The starting design is a 123-residue nanobody against a recombinase.

Target sequence: MKRSPLKSRRDKPRRKAPERVQHNRTKPKAGAPPTARERQHIAEVGAMPCLVCGRPSTVHHVTASRHGGRITRTHKRVVPLCPVHHQIQHGPRESVEALNHGGFFDEYGIDLLAVADRLWAAFEARG

Starting binder: QVQLQESGGGLVQAGGSLRLSCTASGRTDSIPIMGWFRQAPGKEREFVATVRWKKGSTDYADSVKGRFTISRDNAKNTVYLQMNSLKPEDTAVYYCAAIDVFEFSPSSLLIYWGQGTQVTVSS

Numbering runs sequentially along each chain, with no antibody scheme. All structures and binding outcomes here come from computation, and none has been measured.

The binder sits around a target loop running from Pro49 to Arg55, meeting it with all three CDR loops and several framework residues. CDR2 also reaches target Asp106 through Tyr108, while CDR3 lies along a helix bearing target Arg118, Leu119 and Arg126. Each new design is built on, and compared with, the best so far: the baseline.

The first swap is Phe102→Leu in CDR3, where the phenylalanine's backbone hydrogen-bonds to target Arg118. It is predicted to be neutral for binding, and the baseline stays. Leu102 has no lasting contact, and binder Phe104 loses touch with target Leu119. Neither the ring at 102 nor that hydrogen bond seems essential.

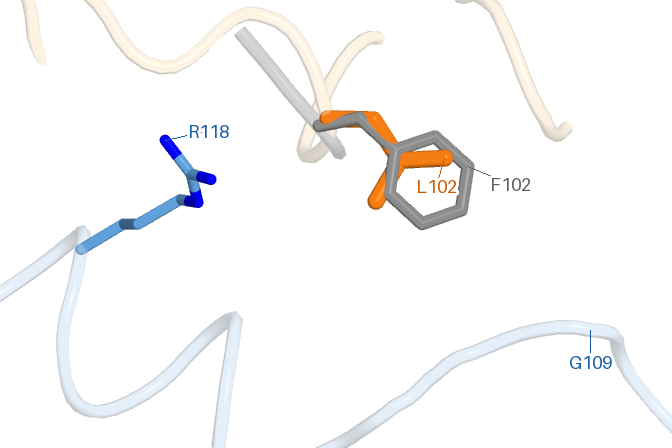
Phe102→Leu near target Gly109 and Arg118, with the old side chain gray, the new one orange and target residues blue. Here and below, any dashes link polar atoms that lie close in one sampled model; a bond that most other predictions lack is treated as absent in the text.

Phe104→Arg replaces a CDR3 ring that rests against target Val115, Arg118 and Leu119. This variant loses predicted affinity and is dropped. Its position on the target is uncertain, but a likely problem is trading a hydrophobic contact for a positive charge beside target Arg118.

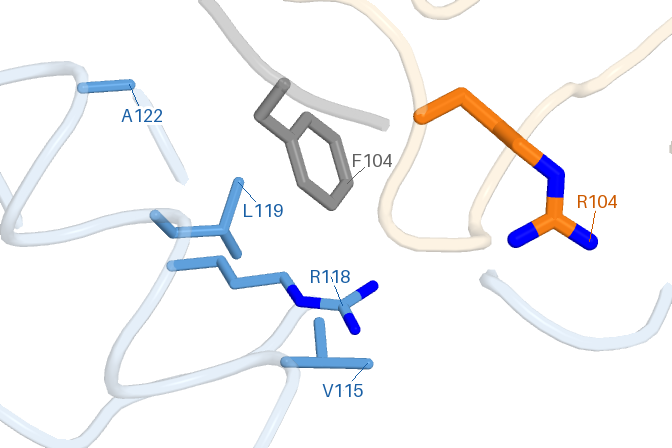
Phe104→Arg, laid onto the earlier pose, with target Val115, Arg118, Leu119 and Ala122.

Ile99→Leu alters a CDR3 residue that just grazes target Gly54. The computed binding call is a loss, so Ile99 stays. No reliable pose emerges, and so faint a contact explains little. Isoleucine's branching near the backbone may help shape CDR3.

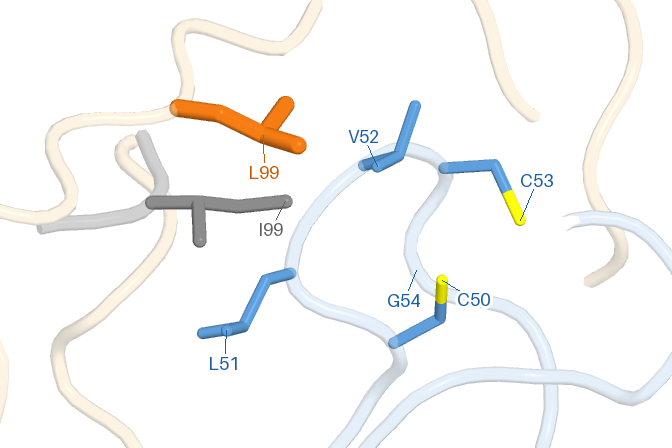
Ile99→Leu beside the target loop from Cys50 to Gly54.

Phe102→Leu + Ile111→His changes two CDR3 residues, one with a backbone bond to target Arg118 and one leaning on target Pro49. For binding, the pair is expected to be detrimental, and it is set aside. The binder cannot be placed with confidence. Since Leu102 alone is neutral, suspicion falls on the more polar histidine as a partner for proline's nonpolar ring.

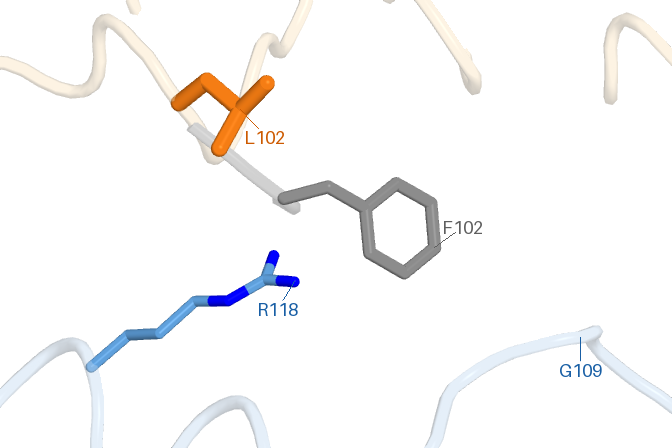
Phe102→Leu, laid onto the earlier pose, near target Gly109 and Arg118.

Phe102→Asn puts a small amide at the position whose backbone bonds to target Arg118. The swap is predicted to be strongly favorable for binding, and this design becomes the baseline. Asn102 holds no steady contact, while binder Lys55 gains one with target Tyr108. The contacts hardly explain so large a gain. Perhaps a polar side chain suits a position left facing water, which would fit leucine being no better than phenylalanine.

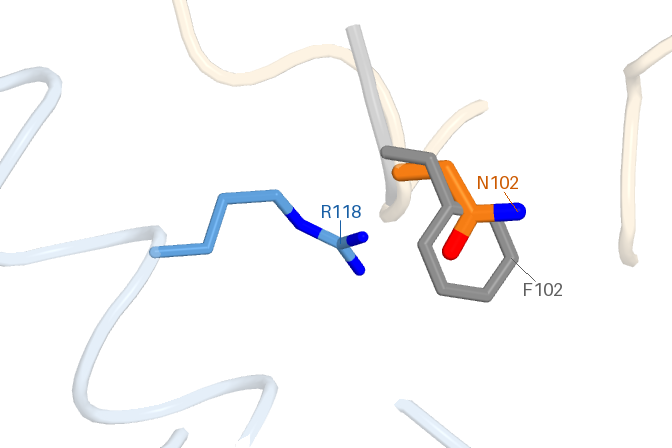
Phe102→Asn near target Arg118, with the old binder laid onto the new pose.

Ser107→Leu enlarges a CDR3 residue with no consistent target partner. The variant loses a great deal of modelled affinity and is discarded. Leucine finds no partner either, the binder shifts, and its Lys55 comes away from target Tyr108. A bulky hydrophobic group with nothing to cover may disturb the loop.

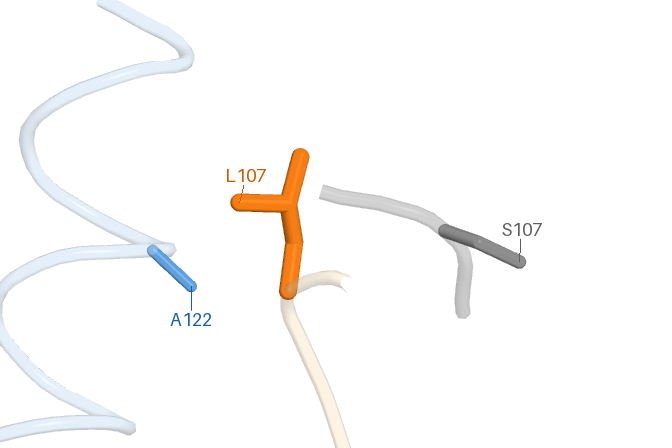
Ser107→Leu near target Ala122, with the old binder laid onto the new pose.

Next door, Pro106→Tyr replaces a residue that sits against target Arg126. The predicted binding call is a large loss, so proline remains. There is no trustworthy pose to inspect, but proline restricts the backbone, and tyrosine may both loosen CDR3 and crowd the target helix.

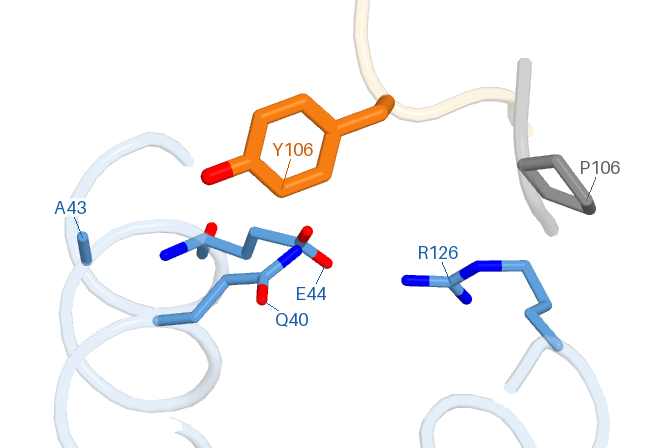
Pro106→Tyr, laid onto the earlier pose, with target Gln40, Ala43, Glu44 and Arg126.

Ser108→Glu adds a negative charge at another CDR3 position without a steady contact. For binding, it is computed to be beneficial, and Glu108 joins Asn102 in the baseline. The glutamate also stays clear of the target, and binder Lys55 stops packing against target Glu107. Neither observation explains the gain, though long-range attraction to the target's arginines is a possibility.

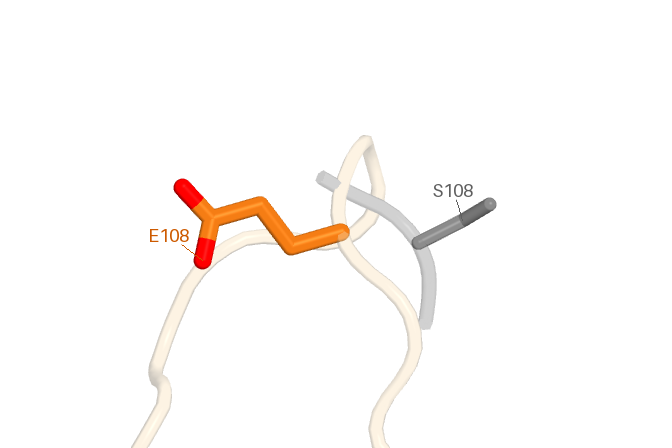
Ser108→Glu, with the old binder laid onto the new pose and no target residue near enough to draw.

Ser30→Gly + Lys55→Leu spans CDR1 and CDR2. Ser30 has no regular partner, while Lys55 now hydrogen-bonds to the backbone of target Asp106 and lies against Tyr108 and Gly109. The pair is predicted to be favorable for binding, and both swaps enter the baseline. Gly30 makes no lasting contact, and Leu55 keeps only the one with target Tyr108. Leucine plausibly suits that aromatic ring, but neither swap is tested alone, so the credit cannot be divided.

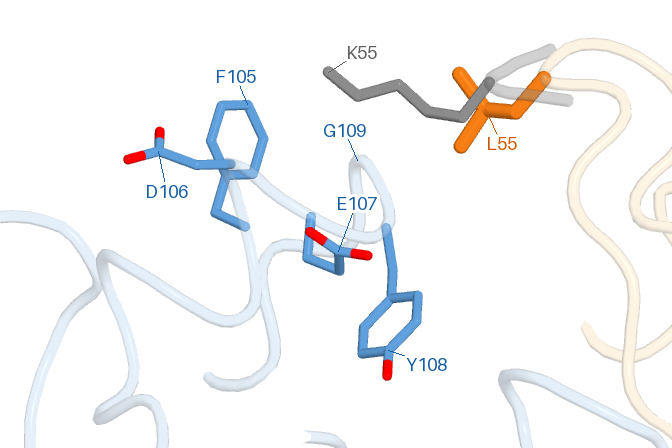
Lys55→Leu beside target Phe105 through Gly109.

In Ile33→Leu + Ser107→Leu, the CDR1 isoleucine starts against target Val52 and Cys53, and the serine has no steady partner. The variant's expected affinity falls sharply, and the baseline holds. Leu33 keeps both neighbors and Leu107 brushes target Ala125, but the binder moves. Its Phe37, Phe47 and Asp59 gain contacts on the target loop, while Leu55, Val101 and Pro106 lose target Tyr108, Pro49 and Arg126, respectively. Leu107's earlier showing suggests it could account for much of the loss.

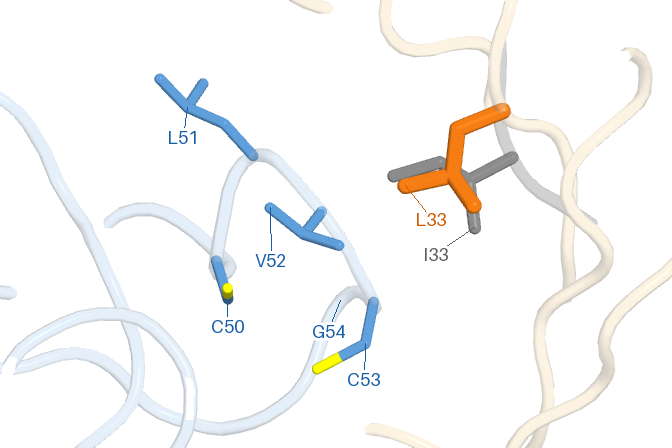
Ile33→Leu against target Cys50 through Gly54.

Pro32→Asn + Lys54→Arg changes a CDR1 and a CDR2 residue, neither in regular touch with the target. The modelled binding call is a large loss, and neither swap is kept. Asn32 hydrogen-bonds to the backbone of target Leu51, and Arg54 finds no partner. The binder shifts, taking its Val101 and Leu110 off target Pro49, and the new bond apparently cannot make up for that packing.

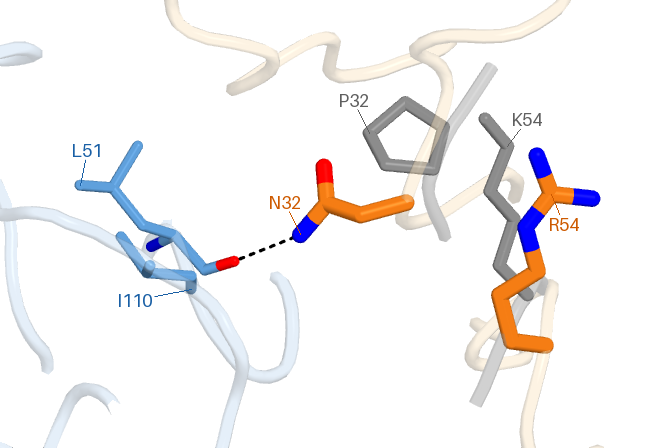
Pro32→Asn + Lys54→Arg with target Leu51 and Ile110.

Ile33→Val + Ile99→Leu reshapes two hydrophobic residues: Ile33 meets target Val52 and Cys53, and Ile99 now rests on target Pro49. For binding, the pair is predicted to be highly detrimental, so both isoleucines stay. No dependable pose is found. The result agrees with the earlier loss for Leu99, although the shorter valine may contribute.

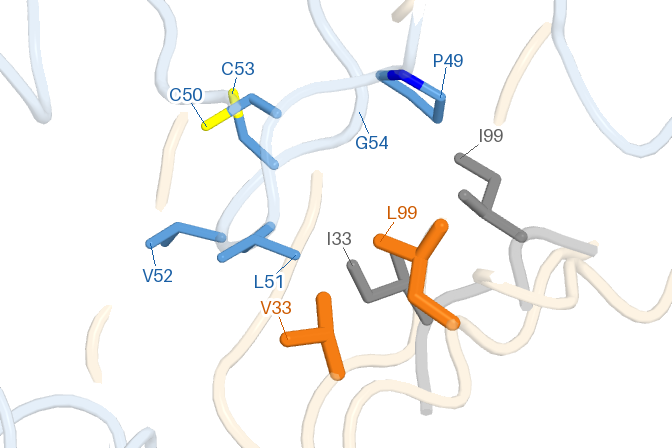
Ile33→Val + Ile99→Leu around target Pro49 through Gly54.

Ile33→Leu + Ile111→Val again changes the partner of target Val52 and Cys53, along with a different neighbor of target Pro49. The pair is computed to be unfavorable for binding and is not carried forward. Leu33 retains its contacts, but Val111 no longer reaches the target, and binder Pro106 leaves target Arg126. Valine may simply be too short, though its effect is not isolated.

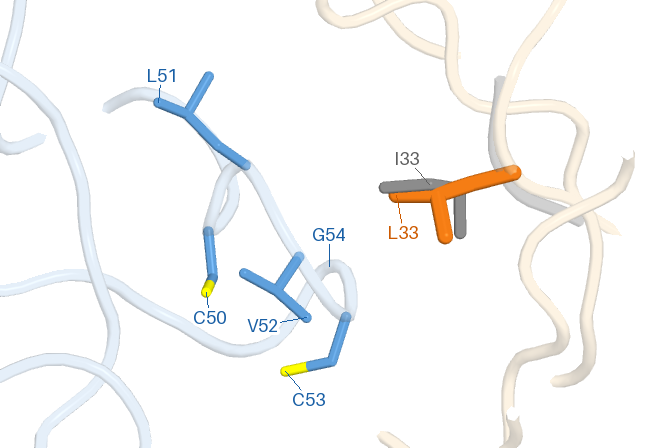
Ile33→Leu with the target loop around Val52 and Cys53.

Pro32→Asn + Trp53→Phe alters two residues, in CDR1 and CDR2, that have no persistent target contact. The variant loses much of its predicted affinity, leaving the baseline unchanged. Asn32 again bonds to the backbone of target Leu51, Phe53 has no partner, and the pose moves. Binder Phe37, Phe47 and Asn102 gain contacts, but Leu55, Val101 and Pro106 part from target Tyr108, Pro49 and Arg126. Both Asn32 designs shift, hinting that proline holds CDR1 in shape, but each carries a second swap.

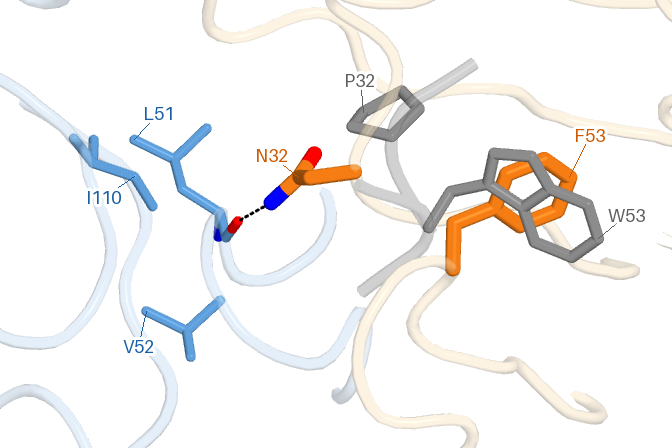
Pro32→Asn + Trp53→Phe with target Leu51, Val52 and Ile110.

Arg52→Asn shortens a CDR2 residue that hydrogen-bonds to the backbone of target Val52 and lies against both Val52 and Tyr108. The computed binding call is a large loss, so arginine stays. Asn52 bonds to the backbone of target Tyr108 but lets go of Val52. The binder shifts, and its Asp59, Val101 and Pro106 lose their packing with target Cys53, Pro49 and Arg126. Arginine's length probably lets it bridge two patches that asparagine cannot span.

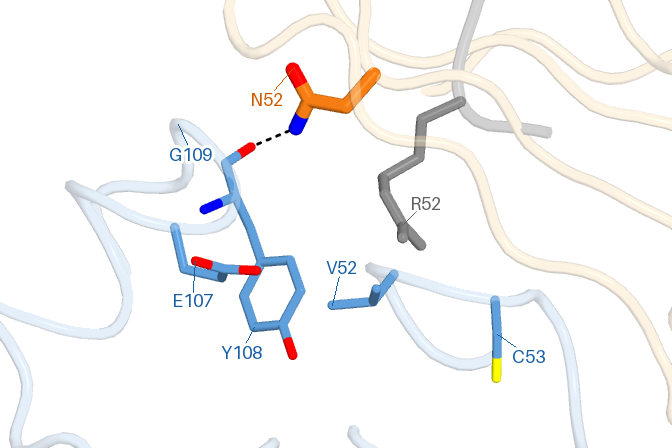
Arg52→Asn among target Val52, Cys53, Glu107, Tyr108 and Gly109.

The best design overall carries Ser30→Gly + Lys55→Leu + Phe102→Asn + Ser108→Glu. It is predicted to bind far better than the start, with a confidently modelled interface.

Final binder: QVQLQESGGGLVQAGGSLRLSCTASGRTDGIPIMGWFRQAPGKEREFVATVRWKLGSTDYADSVKGRFTISRDNAKNTVYLQMNSLKPEDTAVYYCAAIDVNEFSPSELLIYWGQGTQVTVSS

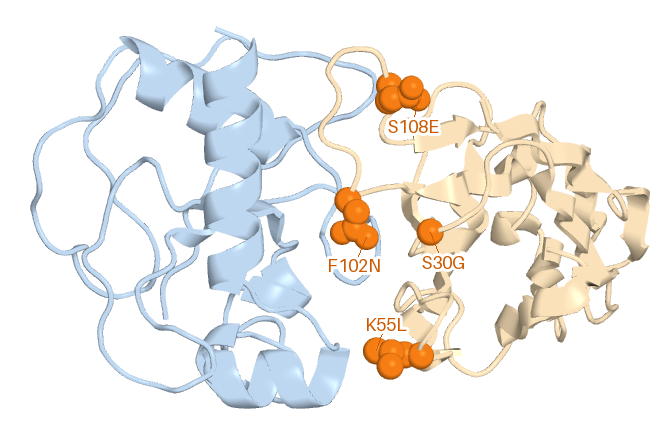
The final complex, with the target pale blue, the binder pale orange and the changed side chains as orange spheres.

For this target, the predictions favor a close hydrophobic fit around the loop from Met48 to Arg55. Binder Ile99, Val101, Leu110 and Ile111 gather on target Pro49, and Ile33 covers target Val52 and Cys53. Polar contacts, untested by swaps, complete the grip: binder Thr50 bonds to the backbone of target Cys53, while Asp59 forms a salt bridge with target Arg55 and a hydrogen bond with His85. Binder Phe47 and the backbone of Tyr60 also meet that arginine.

On either side, the predictions favor a long Arg52 linking the target loop to target Tyr108, with Leu55 alongside, and an aromatic Phe104 and rigid Pro106 on the target helix. Just off the interface, they prefer a small polar asparagine at binder position 102 and an acidic glutamate at 108. They argue against arginine at 104 and leucine at 99 or 107 and, less certainly, against replacing binder Pro32, Ile33 or Ile111. New contacts are no bargain if they move the binder, since every design with a shifted pose is predicted to bind far worse.